Designing an antibody against a bacterial MmcQ/YjbR protein

A histidine sits in a loop of the target, a bacterial DNA-binding protein of the MmcQ/YjbR family, with an aspartate on one side and a tyrosine on the other. Its ring can both stack against a binder and hydrogen-bond to it. Every structure and binding effect described here is a computational prediction, not a measurement.

Target sequence: MRGAGGMDMEGAAKLALALPEVLGGVGETGYANFDVGGKAMAWSYLARPDPKAARVLVPGVLAVRCAKETKAMLLEAAPERFFTDDHYRTYPAVLVRLEAIEAEELDGLLRGAWKTVAPTAVKKRHPHL

Starting antibody Fv: VH: QVQLKQSGAELMKPGASVKISCKATGYTFTDYEMEWVKQRPGHGLEWIGEIIPKEGVGNYNEKFKGKATLTADTSSNTAYMQLSSLTSEDSAVYYCARIAPGGGDYALSFAFAFWGQGTSVTVSS VL: DIQLTQSPASLSASVGETVTITCRASGNINGFLAWYQQKQGKSPQLLVYNAKRLADGVPSRFSGSGSGTQYSLKINSLQPEDFGNYYCQHYITFPYTFGGGTKLELK

Predicted complex (target, then binder):
Amino acid sequence: MRGAGGMDMEGAAKLALALPEVLGGVGETGYANFDVGGKAMAWSYLARPDPKAARVLVPGVLAVRCAKETKAMLLEAAPERFFTDDHYRTYPAVLVRLEAIEAEELDGLLRGAWKTVAPTAVKKRHPHL
Amino acid sequence: QVQLKQSGAELMKPGASVKISCKATGYTFTDYEMEWVKQRPGHGLEWIGEIIPKEGVGNYNEKFKGKATLTADTSSNTAYMQLSSLTSEDSAVYYCARIAPGGGDYALSFAFAFWGQGTSVTVSS
Amino acid sequence: DIQLTQSPASLSASVGETVTITCRASGNINGFLAWYQQKQGKSPQLLVYNAKRLADGVPSRFSGSGSGTQYSLKINSLQPEDFGNYYCQHYITFPYTFGGGTKLELK
Repeated sequence: MRGAGGMDMEGAAKLALALPEVLGGVGETGYANFDVGGKAMAWSYLARPDPKAARVLVPGVLAVRCAKETKAMLLEAAPERFFTDDHYRTYPAVLVRLEAIEAEELDGLLRGAWKTVAPTAVKKRHPHL
Repeated sequence: QVQLKQSGAELMKPGASVKISCKATGYTFTDYEMEWVKQRPGHGLEWIGEIIPKEGVGNYNEKFKGKATLTADTSSNTAYMQLSSLTSEDSAVYYCARIAPGGGDYALSFAFAFWGQGTSVTVSS
Repeated sequence: DIQLTQSPASLSASVGETVTITCRASGNINGFLAWYQQKQGKSPQLLVYNAKRLADGVPSRFSGSGSGTQYSLKINSLQPEDFGNYYCQHYITFPYTFGGGTKLELK
């Protein structure tokens, strides 16, 4: 039964694009990318389930910039919706399983990503965010 | 800081084999694949293939299957490319490269963010 | 295989000019495109990744654009250190391929 919570990529896009000066979207092939001031704040996850092939888009997963300490806490607290892999091991971003996260929580993570990557000039234009 | 150090220039006779090394420092070697690129004067850049050190798996451009063999030694953090049955067509500069991410403000991508200094291979006629 | 057709093959320009290099893919590469600069005798250096994002340390006079099969690299206010070769490259599927290159010469 699905009735409760969970997001899809179109829902995640609405939350990201509601943030000031965020550009991007979901492309024709399902790949998503969201930027502010030329800096990436969230993007689609590509994995390699077959080591003999190029990476493929993993539907329903969004990478979100976050501080490494926050990432570690999220991975510990909620492994059902937050994960990482070898490529992300030391990178300040967490992988989010959209089907397992509520909109309010994802919105908070996206606001955090925005504050982390937005240029100073952009933040000055939006001091209440 | 990610650094890729390649072995020195090679002068080779036709029909021989050569093995080029690429020693990696500044990151966890088994976390990222290593790419190999050929550059001949007038021919631009060609992707040879990649080695996945954690898996020991190479993925090759079909053009280079049978010519190049990619391996990795995880105990020394070194990737290798062996070129067999050398001809004058194999005279080139060869680069190892690692994909992003590497630091800074990059999003995760698979662009070649870090490059070795190149190894010149010359096959005498 | 996806081929990248890069144009022009060469161009000459003066300091202060704006130049544009194009890269056309034979199939949709969905923004998985990089631009490299290579100066004589040096390794390639990443300028732009994911079509539009500047690599660390790259001056803001460089910009990438495009989507689908059509991509461009623009250099505003050309500087003497910008001469050299420029390559586009895709990484959407195997084999990864490069454009034929553009030689940028200062007048």

HC and LC mark the antibody's heavy and light chains, each numbered sequentially. At the start, the HC loops face target H87 and the nearby R48 and R55, while the LC reaches toward target Y31, D35 and A53. Each mutant is built on, and compared with, the best design so far.

1. What does HC I99G, in CDR-H3, do? Prediction: affinity falls. The isoleucine rests against target H87, whereas glycine makes no lasting contact. LC R53 picks up a hydrogen bond to target N33, but this apparently cannot replace the lost packing.

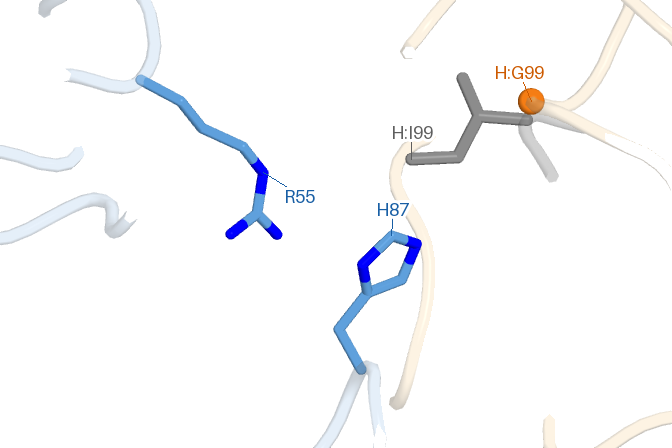
HC I99G near target R55 and H87, with the old side chain gray, the new one orange and target residues blue. Throughout, dashed lines are the polar contacts of just the one model drawn; the text goes by what most predictions agree on, which may be fewer bonds.

2. How does HC Y32P/I99R fare? Prediction: it comes out far behind. Proline in CDR-H1 gives up the tyrosine's contact with target H87 and its hydrogen bond to that residue's backbone. The new arginine also leaves H87 and lies near target R48 and R55. Lost packing and charge repulsion probably both contribute.

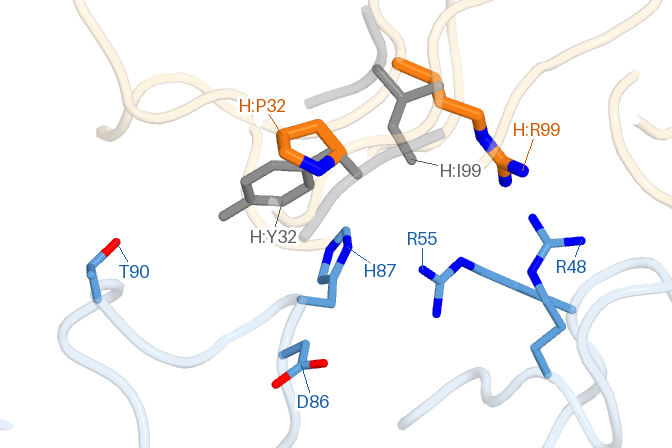
HC Y32P/I99R with target R48, R55, D86 and H87.

3. Does HC T30R, in CDR-H1, make a difference? Prediction: affinity is about unchanged. Threonine only grazes target D86, and arginine finds no stable partner despite the nearby acid. The starting design stays the best so far.

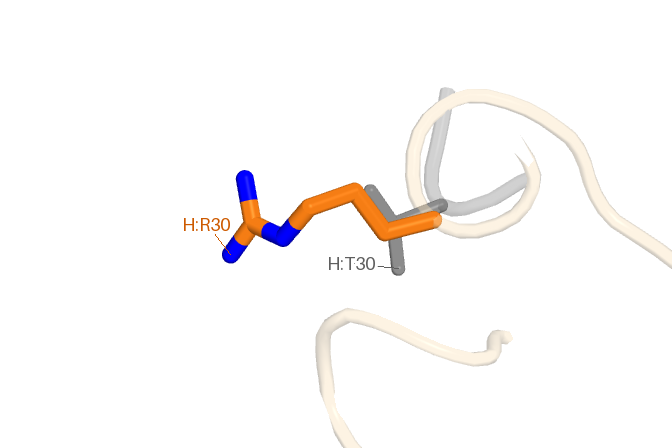
HC T30R, with no target residue close enough to be drawn.

4. What follows from HC A107P, in CDR-H3? Prediction: affinity rises, and the edit is carried forward. Alanine touches target W43; proline touches A40 as well. HC L108 loses its contact with W43, while LC R53 gains a hydrogen bond to target N33. The proline ring plausibly fills more space and steadies a glycine-rich loop.

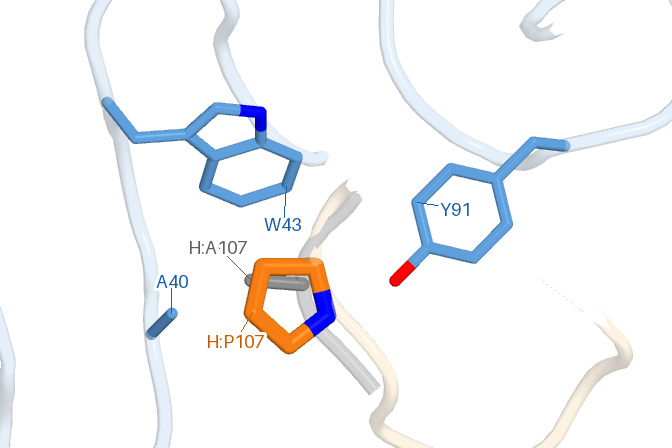
HC A107P beside target A40, W43 and Y91.

5. What happens with HC E33Q, in CDR-H1? Prediction: the mutant comes out behind. Glutamate forms salt bridges with target R48 and R55 and a hydrogen bond with H87. Of these links, glutamine retains only a hydrogen bond to R55, though the HC A100 backbone now bonds to H87. Since the side chains are nearly the same shape, the missing charge is the likely cause.

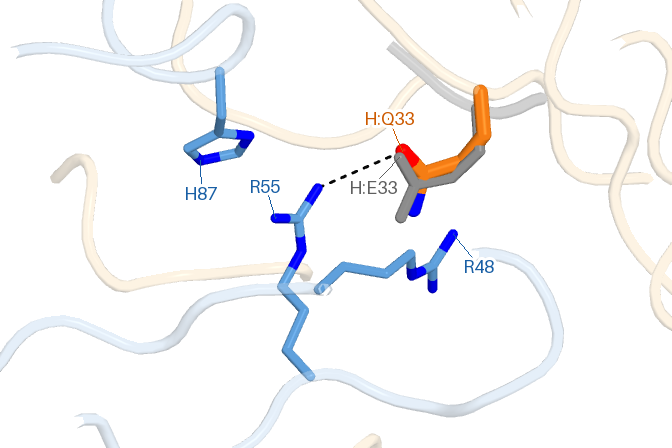
HC E33Q among target R48, R55 and H87.

6. Where does HC V57A with LC R53D land? Prediction: affinity falls sharply. In CDR-H2, alanine loses the valine's hold on target P51 and K52. In CDR-L2, arginine had bonded to target N33, paired with D35 and touched A40; aspartate instead sets one negative charge beside another at D35. LC K52 takes up a salt bridge to D35, but either edit could account for the drop.

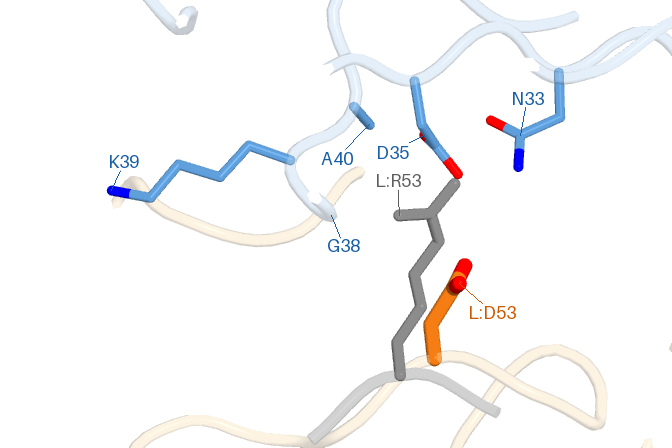
LC R53D with target N33, D35 and A40.

7. And LC R53S by itself? Prediction: affinity falls. Serine just brushes target N33, D35 and G38. No like charges meet this time, which suggests that the arginine's lost interactions matter in their own right.

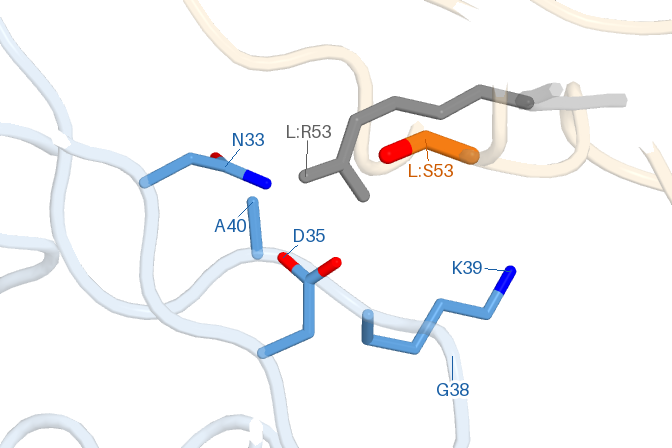
LC R53S near target N33, D35 and G38.

8. What about HC D31E, in CDR-H1? Prediction: there is no real change. Either acid pairs with target R89 while sitting close to the negative D86. Glutamate adds packing against R89 as HC T28 loses it, so the mix of attraction and repulsion looks much the same.

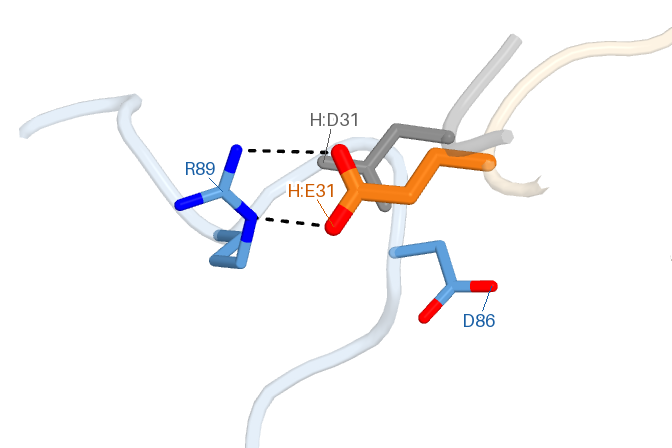
HC D31E with target D86 and R89.

9. How does HC I52Y, in CDR-H2, turn out? Prediction: it falls behind. Isoleucine nestles against target R48 and P51; tyrosine trades that for a hydrogen bond to D86. HC E55 also parts from target P51, and HC I99 from H87. The ring may be too bulky to sit where the isoleucine does.

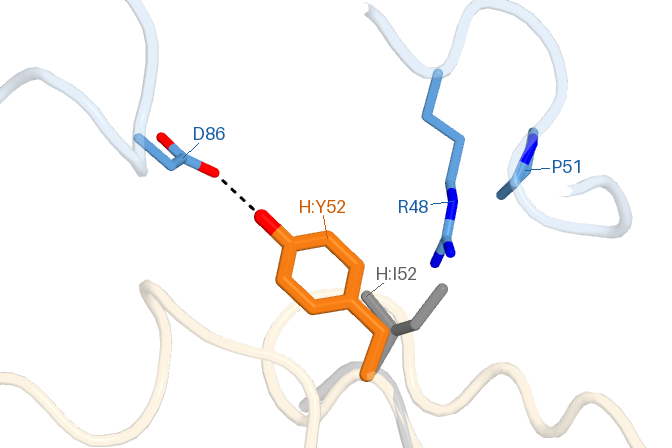
HC I52Y with target R48, P51 and D86.

10. What comes of HC Y106H with LC R53K? Prediction: affinity holds level. HC position 106 bonds to target Y91 through its backbone, which histidine does equally well. Lysine preserves the arginine's links to target N33 and D35, though not its contact with A40. The best design so far still carries only HC A107P.

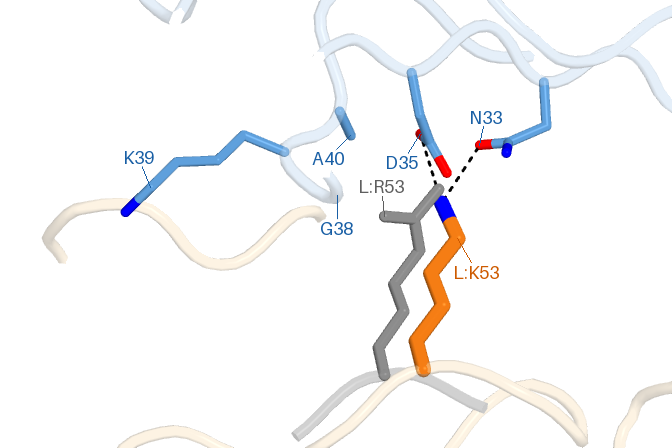
LC R53K beside target N33, D35 and A40.

11. What is the effect of HC I52L with LC R53Y? Prediction: the mutant comes out ahead, and both edits are kept. Leucine maintains the packing with target R48 and P51. Tyrosine hydrogen-bonds to target N33 and D35 and lies against D35 and A40, while neighbouring LC K52 bonds to N33 and supplies the salt bridge to D35. HC E33 gains packing against target R48, and HC Y32 loses its bond to the H87 backbone. The tyrosine and lysine partnership may explain the gain, but neither edit is tested alone.

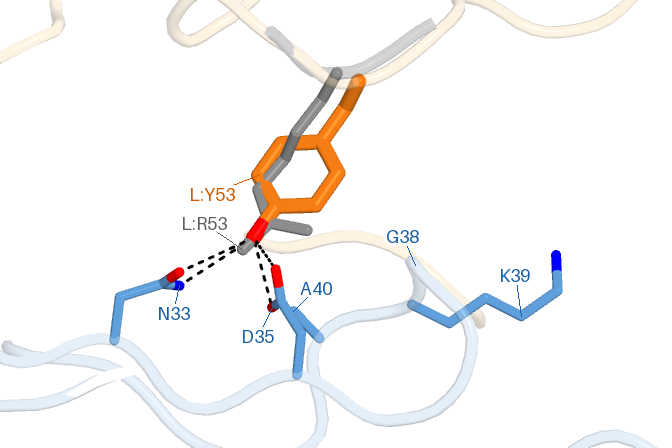
LC R53Y with target N33, D35 and A40.

12. How does HC E33D/N59I compare? Prediction: affinity drops steeply. The shorter acid still pairs with target R48 and R55, but loses the hydrogen bond to H87 and the packing against R48. Isoleucine in CDR-H2 still touches target K52 but cannot make the asparagine's bond to the P51 backbone. HC L52, E55 and V57 all lose P51 too. Keeping the charge is not enough here, though either edit may be responsible.

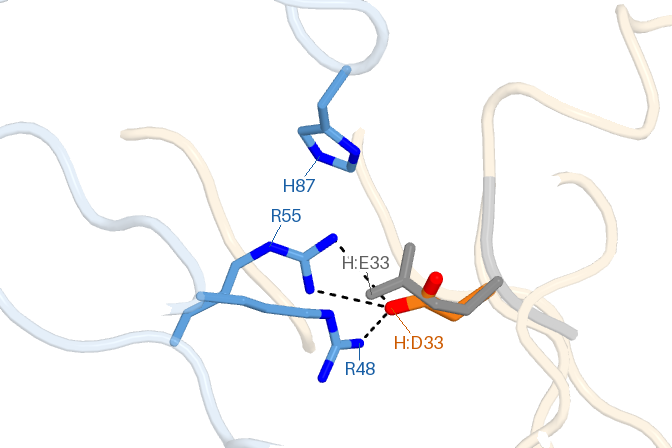
HC E33D among target R48, R55 and H87.

13. What does HC E33F/L108Y bring? Prediction: it finishes far behind. Phenylalanine touches target R48 but forfeits the salt bridges and the H87 hydrogen bond, and HC L52 loses target R48 and P51. In CDR-H3, tyrosine keeps the leucine's contacts with target H87 and Y88, swaps Y91 for W43 and bonds to the L46 backbone. Given the result for HC E33Q, losing the acid probably contributes; the tyrosine's own effect is unknown.

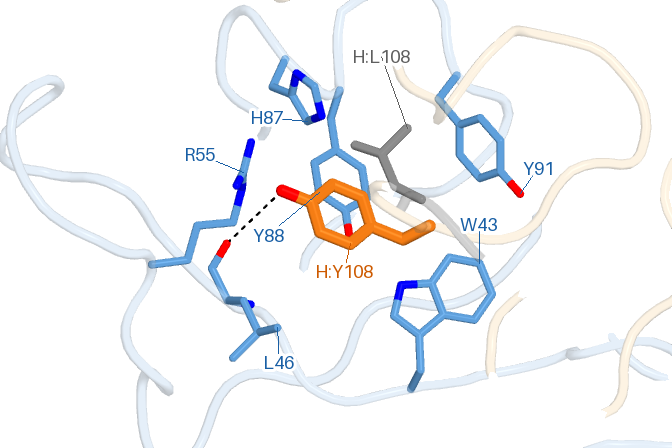
HC L108Y with target W43, L46, H87, Y88 and Y91.

14. Does LC F94W, in CDR-L3, shift the balance? Prediction: affinity stays about the same. Both rings cover target A53 and A54, and tryptophan also reaches target K52. The added contact brings no clear benefit, so phenylalanine stays.

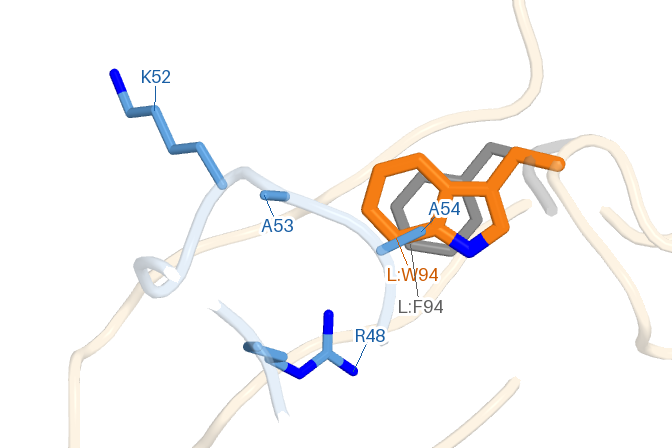
LC F94W against target K52, A53 and A54.

15. What of HC L108V? Prediction: the mutant comes out roughly even and is not kept. Valine still meets target Y88 and Y91 but no longer H87, and HC E33 loses its packing against target R48. The contacts do not explain why these losses cost so little.

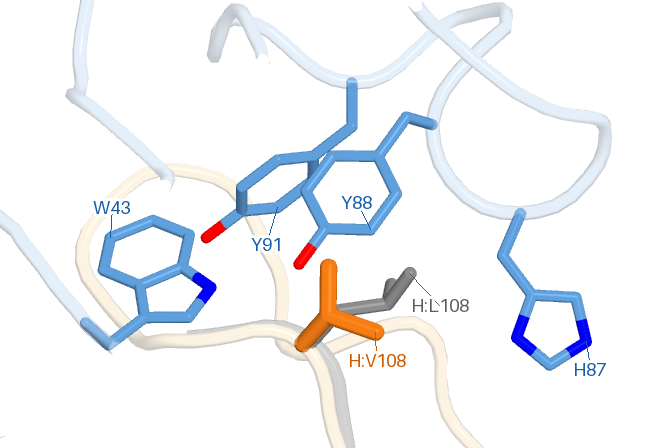
HC L108V near target H87, Y88 and Y91.

16. What results from HC D31T/A100T? Prediction: affinity rises, and both edits are kept. Threonine at position 31 gives up the salt bridge to target R89 but removes a negative charge from beside D86. It also leans on target H87 and bonds to it through its own backbone. Position 100, in CDR-H3, has no lasting target contact before or after. HC F110 loses target L46, and LC Y53 loses A40. Relief of repulsion is a plausible reason for the gain, but an indirect effect of HC T100 cannot be excluded.

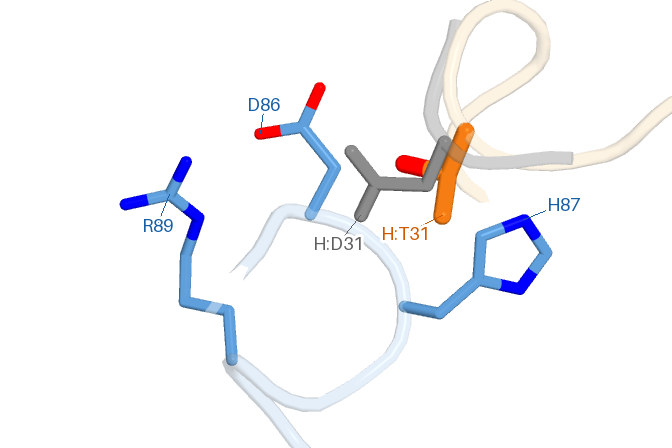
HC D31T with target D86, H87 and R89.

The best design overall combines HC D31T/I52L/A100T/A107P with LC R53Y. It comes out far ahead of the start in the prediction, and its interface is modelled with confidence.

Final sequence: VH: QVQLKQSGAELMKPGASVKISCKATGYTFTTYEMEWVKQRPGHGLEWIGEILPKEGVGNYNEKFKGKATLTADTSSNTAYMQLSSLTSEDSAVYYCARITPGGGDYPLSFAFAFWGQGTSVTVSS VL: DIQLTQSPASLSASVGETVTITCRASGNINGFLAWYQQKQGKSPQLLVYNAKYLADGVPSRFSGSGSGTQYSLKINSLQPEDFGNYYCQHYITFPYTFGGGTKLELK

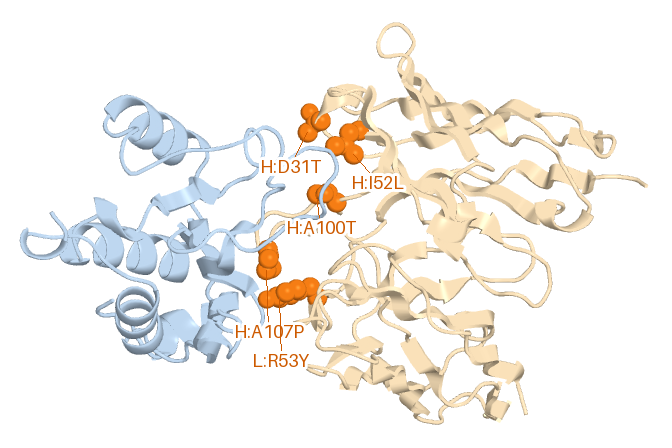
The final complex, with the target pale blue, the binder pale orange and side chains that differ from the start as orange spheres.

What, then, does this target want? The predictions favor a glutamate at HC 33, with the charge to pair with target R48 and R55 and the reach to bond to H87; HC E50 adds a salt bridge to R48. Target H87 suits close packing, supplied in the final design by HC T31, Y32, L108 and F110. The target loop at P51 and K52 suits aliphatic side chains at HC 52 and 57, with HC N59 bonding to its backbone.

In CDR-H3, the predictions favor proline at HC 107 against target A40 and W43, while HC D105 pairs with target K39 and R65. At LC 53, they favor a long hydrogen-bonding side chain that reaches target N33 and D35, with a positive charge there or next door at LC 52. Aromatic LC F32 covers target Y31 and L46, and LC F94 covers A53 and A54.

The modelled results argue against neutralizing HC E33, reducing HC I99 to glycine, placing tyrosine at HC 52 or shortening LC 53 to serine. Less certainly, because those edits come in pairs, they also argue against a positive charge beside target R48 and R55 or an acid beside D35 or D86.